The target was a bacterial HPr-rel-A system PqqD family protein, possibly a single domain of it.

Target sequence: MNKQLTDITVSDTGFVFNPSTGQTFLLNKTGLFLVKLLQSGVSVKKFPACLEKEYHIQQKEAREDIREFLSLMRDMGFKVEDI

Starting nanobody, numbered sequentially along the chain: QVQLQESGGGLVQAGGSLRLSCAASGRTFSDWTIGWFRQAPGKEREFVTAINSDGSNINYADSVKGRFTISRDNAKNTAYLQMNSLKPEDTAVYYCAGAAVDDRGPAMSEVYWGQGTQVTVSS

The two are predicted to dock like this:
């Protein structure tokens, strides 16, 4: 099952919805920011720097948070890179 | 355990109004984001509107902008959907959904769903 981010609706309030499967989840502000970066084709290797710049999160802690977030996306069936 | 319950659905003529409520039980949902979805017969469920915990971020599907208004009363653990200028195309089961998501680092959570309330708009 290869889910693409173009197959889902993403609201500005953080709801992500797949109308074909009915699967729905809620992103926080930084999660939504990362999903938008993925939709724009930004490599996950750049995510720590992007979070540091936009939200002032230390890159070391950002990497761990990103790894957990991407693992959760993969559990939902999305094909995303490892950090 | 959180349970969401919609109410306020019914039969209304085109051009009319209804107000839906979504009440939570089992815990306060004042730090939740709440959304409304709908599903018409034979169609996929679709996003209608959502409101964040303090009401500072609201968005609407294009098909309902200017006609529907989402609001919340955190003291009553309730969100509302005011539906004005209703059209037959608004006929659907309306569901509320929501969850709290941690404000640290990037996060996601699966949402809790209500059981739905029927809205029928006759021409």
């Amino acid at each position: 099952m290869n889910k693409q981010l173009t197959d889902i609706t993403v609201s500005d309030t953080g709801f992500v919805f797949n109308p074909s499967t009915g699967q729905t989840f809620l992103l926080n502000k930084t999660g939504l920011f990362l999903v938008k970066l993925l939709q724009s084709g930004v490599s996950v290797k750049k995510f720590p720097a992007c979070l540091e710049k936009e939200y002032h999160i230390q890159q070391k802690e950002a990497r761990e948070d990103i790894r957990e977030f991407l693992s959760l996306m993969r559990d939902m069936g999305f094909k995303v890179e490892d950090i | 355990q959180v349970q969401l319950q919609e109410s306020g659905g019914g039969l209304v003529q085109a051009g009319g109004s209804l107000r839906l409520s979504c009440a939570a039980s089992g815990r306060t949902f004042s730090d939740w984001t709440i959304g409304w979805f709908r599903q018409a017969p034979g169609k996929e469920r679709e996003f209608v509107t959502a409101i964040n915990s303090d009401g500072s971020n609201i968005n609407y599907a294009d098909s309902v902008k200017g006609r529907f208004t989402i609001s919340r009363d955190n003291a009553k653990n309730t969100a509302y959907l005011q539906m004005n200028s209703l059209k037959p195309e608004d006929t659907a089961v309306y569901y509320c959904a929501g969850a709290a998501v941690d404000d640290r680092g990037p996060a996601m959570s699966e949402v809790y769903w209500g059981q739905g309330t029927q809205v029928t708009v006759s021409s």

However plausible, the structures and binding effects described here were computed, not measured.

In silico, the first mutant, I58→Y, G105→N, M108→V and E110→L, lowered affinity for the target. In the binder's CDR3, M108 had nestled among the target's F25, L27, F69, L72 and M73, a hydrophobic pocket that the shorter valine hardly reached. A backbone hydrogen bond from position 105 to target T30 also went, as did the contact from 110 to target M76. An underfilled pocket was a plausible cause, though no mutation was isolated.

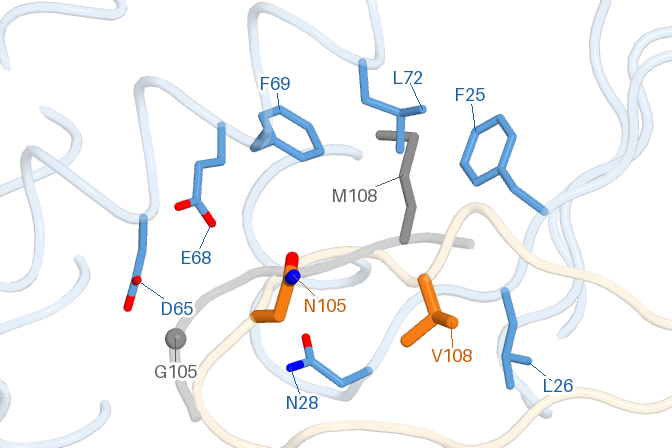
M108→V and G105→N near target F25, N28, F69 and L72, with old side chains gray, new ones orange and target residues blue. Only one of the repeated predictions is pictured each time, with dashes for its possible hydrogen bonds; some don't hold up in repeat predictions, and the text doesn't count them.

The predicted interface for G35→Q, G105→E, P106→Y and S109→F was far worse than that of the running best, still the starting design. Binder P106 had rested against target T30, L34, D65 and F69, and S109 had paired its backbone with target L26. The mutant could not be placed reliably, so crowding by the larger side chains remained only a guess.

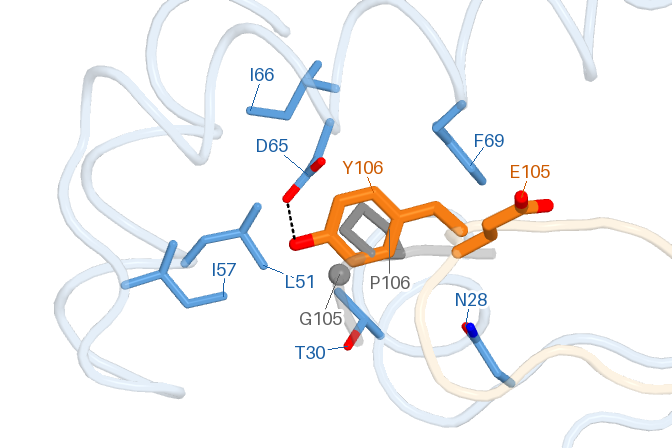
P106→Y and G105→E with target N28, T30, D65 and F69.

For I58→V, the computed binding call was about unchanged. Both side chains at this CDR2 position only grazed target T13. Some framework contacts with target F17 and P19 dropped away while binder M108 reached target M76, with no evident net effect, and the mutation was not kept.

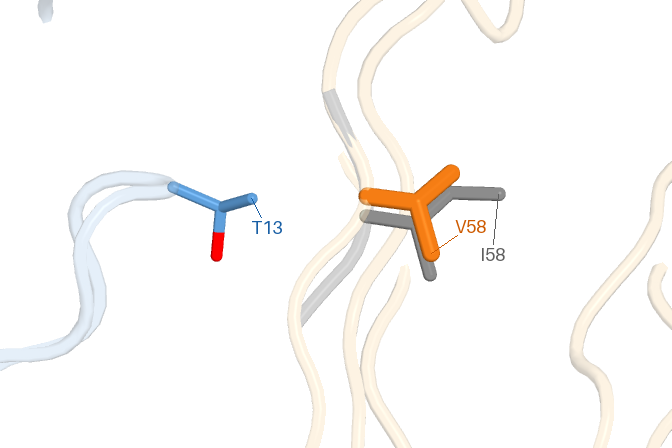
I58→V beside target T13.

With I58→M, modelled binding persisted at about the level of the running best. The flexible methionine made no more of target T13 than the branched residues had, suggesting that position 58 contributed little to the interface.

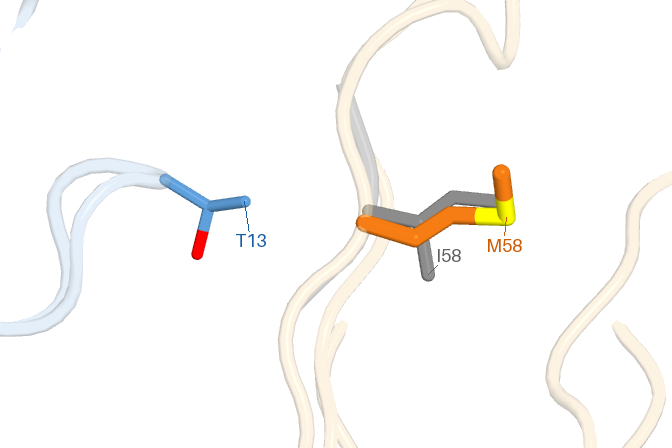
I58→M beside target T13.

Relative to the running best, D102→K, G105→I, A107→V and S109→N together were predicted to bind far worse. The binder's backbone had hydrogen-bonded to target N28 at 102, 105 and 107, and to target L26 at 109. Such bonds depend on loop shape, which the new side chains may have disturbed, but there was no trustworthy bound structure to inspect.

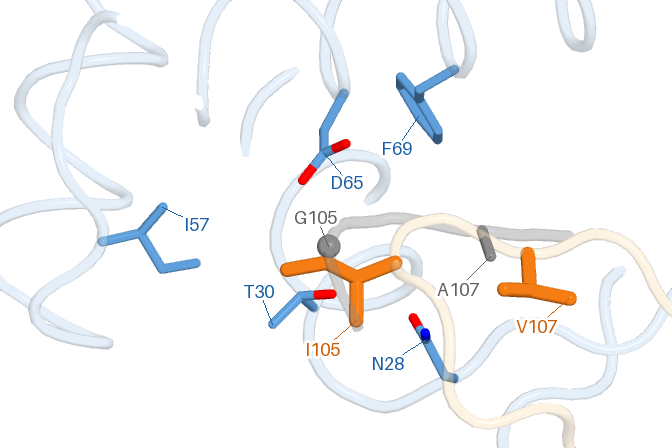
A107→V and G105→I with target N28, T30, D65 and F69.

In silico, A97→I with M108→I lowered affinity. I97 gained packing against target F15, while the binder's framework F37 lost it. I108 still occupied the pocket, exchanging target M73 for M76, which binder E110 no longer touched. The bulkier residue at 97 may have displaced F37, but the two mutations' effects could not be separated.

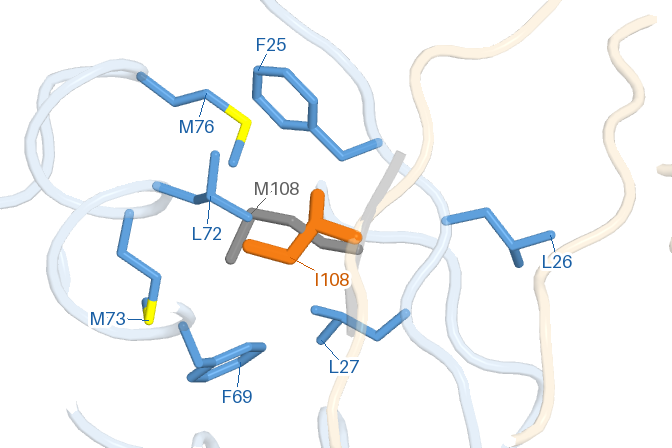
M108→I among target F25, L27, F69, L72, M73 and M76.

The modelled interface for T33→F was about equal to that of the running best. In CDR1, the ring kept threonine's contacts with target F15 and L26 and added T13, while binder M108 lost target F25. The gain and loss may have offset each other, and the starting design stayed.

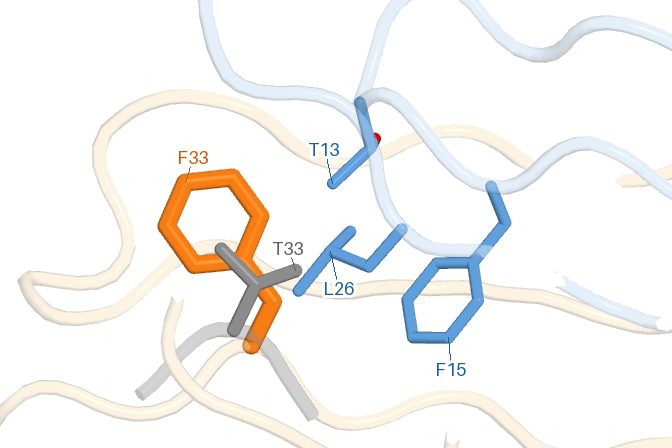
T33→F with target T13, F15 and L26.

For A107→I, the computed binding call was an improvement. Isoleucine preserved the backbone pairing with target N28, lay against target D65, E68 and F69, and formed a backbone hydrogen bond to E68. Nearby, binder D103 engaged target K29, and P106 traded its packing with target T30, L34 and D65 for a backbone bond to N28. The new contacts apparently outweighed those lost, and this mutant became the running best.

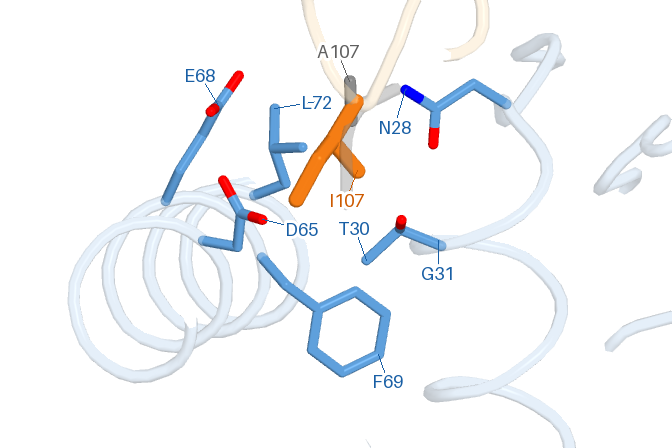
A107→I with target N28, D65, E68 and F69.

With T33→V, D103→S, P106→A and I107→E, predicted binding deteriorated sharply. E107 still bonded to target N28 but brought a negative charge close to target E68, and S103 gave up the hold on target K29. V33 kept the contacts of threonine, while A106 touched target F69 instead of bonding to N28. Charge repulsion was a likely contributor among several changes.

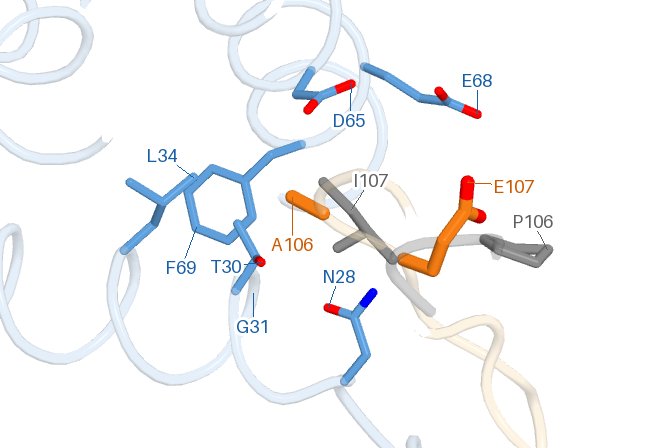
I107→E and P106→A with target N28, D65, E68 and F69.

Relative to the running best, N57→L was expected to bind about the same. This CDR2 asparagine had hydrogen-bonded to the backbone of target D12 and leaned on T13. Leucine could not make that bond but packed against both residues, seemingly an even trade. It was not adopted at this point.

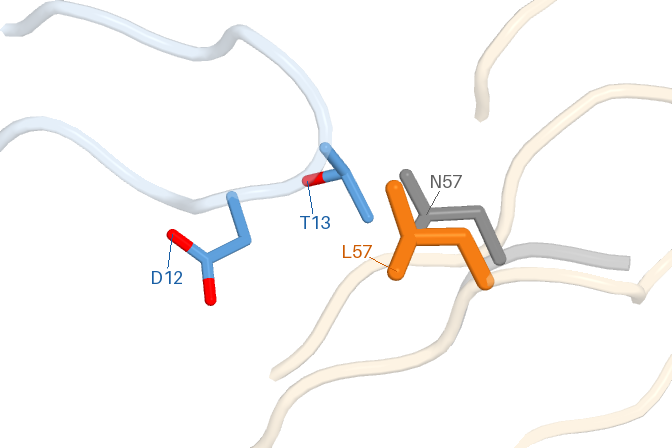
N57→L beside target D12 and T13.

In silico, N57→M with N59→L greatly lowered affinity. The binder lost its hydrogen bonds from 57 to target D12 and from 59 to target T13, leaving these positions only packing with T13 and S11. Because the previous mutant had tolerated losing the first bond, suspicion fell on N59, or on removing both polar groups at once.

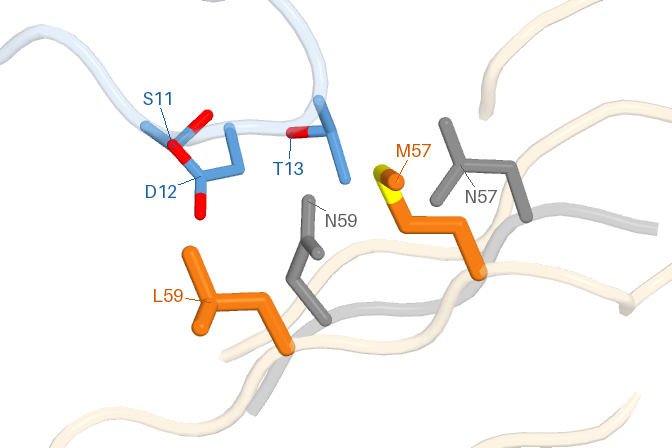
N59→L and N57→M with target S11, D12 and T13.

The predicted interface for S109→A was worse than that of the running best. The backbone bond to target L26 survived, and binder A99 and V101 even gained contacts with target L26 and L27, respectively. The contacts did not explain the loss; the serine hydroxyl may have helped to shape the loop.

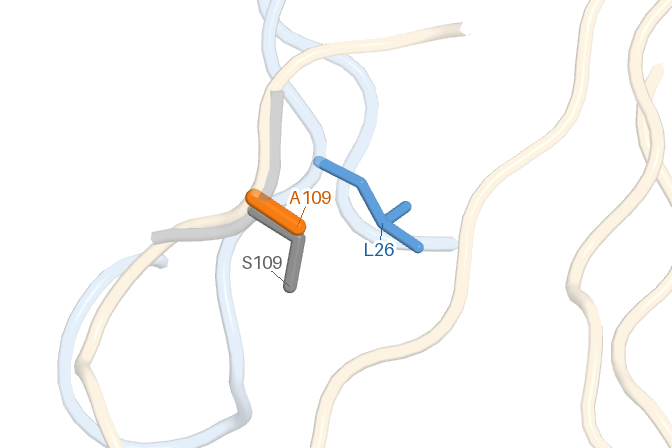
S109→A beside target L26.

For I34→P, G98→Y, D103→L and S109→Y, the computed binding call was severely weakened. Binder I34 and G98 had only brushed target F15, whereas D103 had bonded to target K29 and S109 to target L26. No dependable bound arrangement emerged. A proline that restricted the backbone, or tyrosines in place of small residues, could have distorted the binding surface.

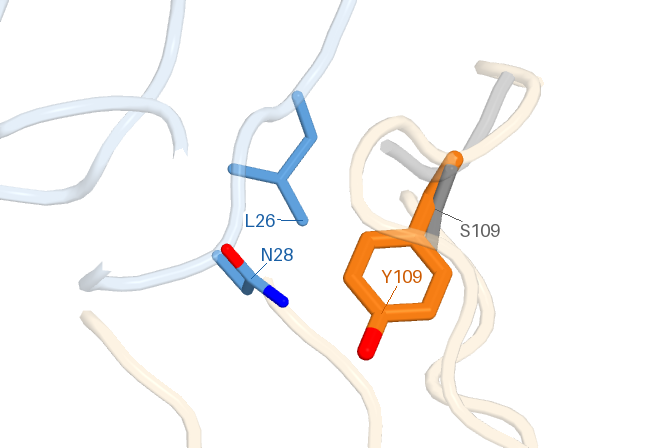
S109→Y with target L26 and N28.

With I107→S and M108→I, modelled binding improved. Serine gave up isoleucine's packing but added hydrogen bonds to target N28, including one from its hydroxyl. M108 had by then touched only target F25, L27 and L72, whereas I108 also reached F69, M73, M76 and F78. Binder P106 returned to target T30 and L34, although the bond to K29 and some framework contacts went. Since M108→I had appeared in a weaker mutant earlier, its value probably depended on its companions. Both mutations were carried forward.

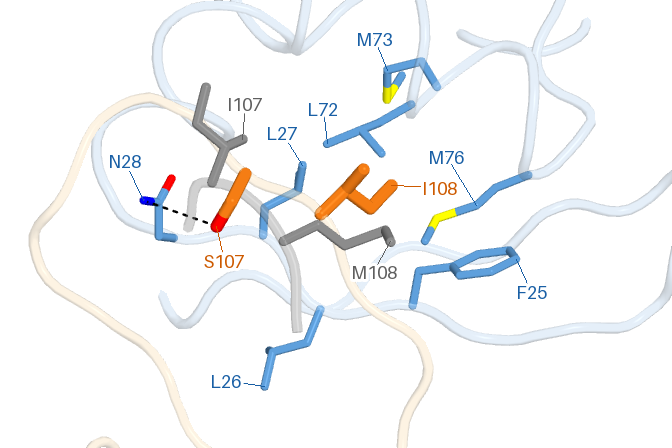
M108→I and I107→S with target F25, L27, N28, L72, M73 and M76.

Relative to this new running best, T33→E with D102→K was predicted to bind far worse. E33 remained against target F15 and L26, placing a carboxylate on a hydrophobic patch, which was probably costly. K102 gained a backbone bond to target N28, while binder N59 lost its bonds to the backbone of target D12 and T13. Neither mutation was tested alone.

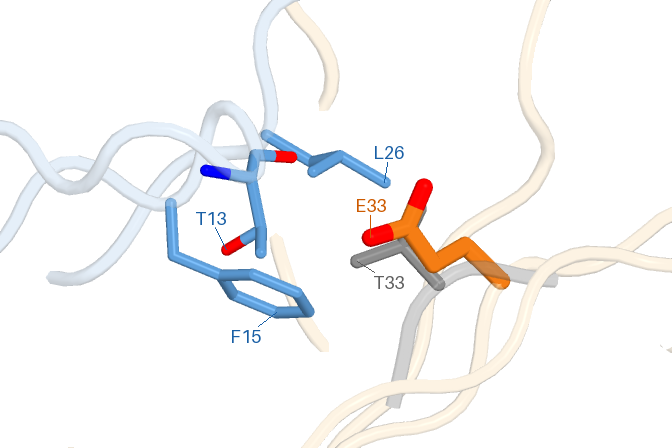
T33→E with target T13, F15 and L26.

In silico, N57→L, D102→P, G105→S and E110→P raised affinity, and all four entered the running best. P102 gained a backbone bond to target N28, S105 kept its own and added packing with target D65, and P110 met target M76 where glutamate had met F25. Framework F37 and E44 regained target F17 and P19, and E44 bonded to target S20. Binder positions 57 and 59 lost their bonds to the target backbone, so that loss was evidently tolerable here. The prolines may have stiffened CDR3 in its bound shape, but no single mutation could be credited.

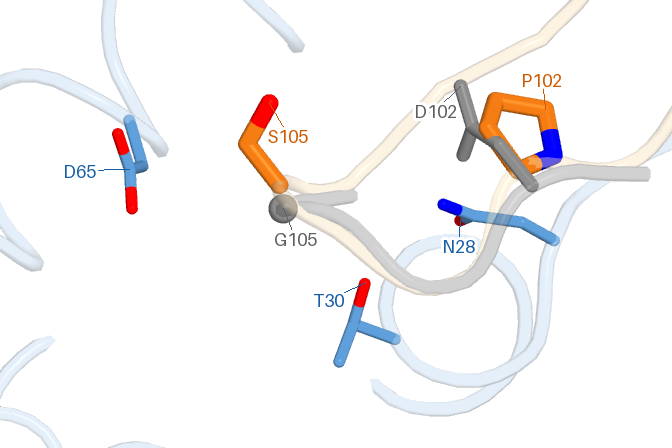
G105→S and D102→P with target N28, T30 and D65.

The modelled interface for R104→H with I108→Y was far worse than that of the running best. H104 lost the backbone bond to target T30. Tyrosine touched target M76 but no longer F69, M73 or F78, and binder E44 let go of target P19 and S20. The large ring with its polar tip probably fitted the pocket poorly, though the change at 104 may have shared the blame.

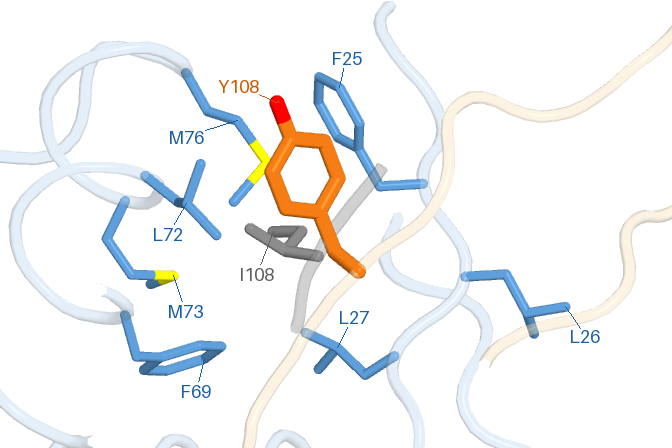
I108→Y among target F25, L27, F69, L72, M73 and M76.

For P106→A with S107→T, the computed binding call was much weakened. Alanine abandoned proline's seat on target T30, L34, D65 and F69 and touched E68 instead. Threonine, despite its hydroxyl, made none of serine's bonds to target N28, and binder R104 lost its bond to target T30. Branching at 107 seemed an insufficient explanation, since isoleucine had been accepted there; losing the proline ring may have let the loop slip.

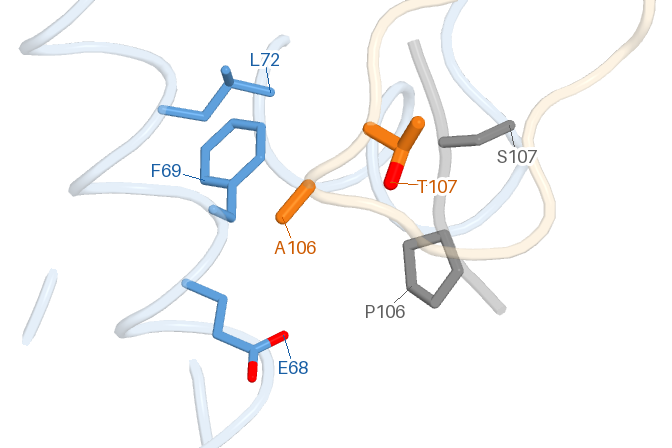
P106→A and S107→T near target E68, F69 and L72, with the old binder laid onto the new pose.

The best design overall differed from the start by N57→L, D102→P, G105→S, A107→S, M108→I and E110→P. It was predicted to bind far better than the starting nanobody, with a confidently modelled interface.

Final sequence: QVQLQESGGGLVQAGGSLRLSCAASGRTFSDWTIGWFRQAPGKEREFVTAINSDGSLINYADSVKGRFTISRDNAKNTAYLQMNSLKPEDTAVYYCAGAAVPDRSPSISPVYWGQGTQVTVSS

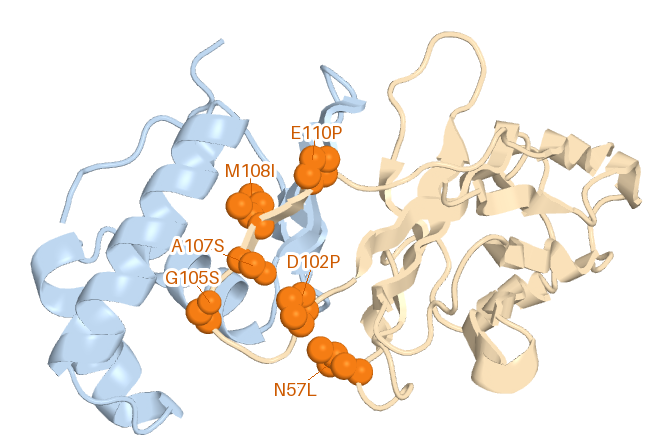
The final complex, with the target pale blue, the binder pale orange and side chains that differ from the start as orange spheres.

The predictions favored an interface carried by CDR3, with its backbone bonded to target L26, N28 and T30. Binder position 108 did best with an aliphatic side chain filling the pocket around target F25, L27, F69, L72 and M73, namely isoleucine paired with a serine at 107 that bonded to target N28. They also favored proline at 106 against the target's helices, serine over alanine at 109, and P102, S105 and P110 as part of a jointly introduced set.

Around that core, the favored design covered the target's strand residues, notably F15, F17 and T24, with hydrophobic binder residues F37, F47, V111 and W113. It kept position 33 uncharged and N59 available to bond with target T13, while 57 and 58 tolerated the single mutations tried. The predictions argued against valine or tyrosine at 108, glutamate at 33 or 107, replacing P106, and making both 57 and 59 hydrophobic, although each of these warnings came from mutants with several changes.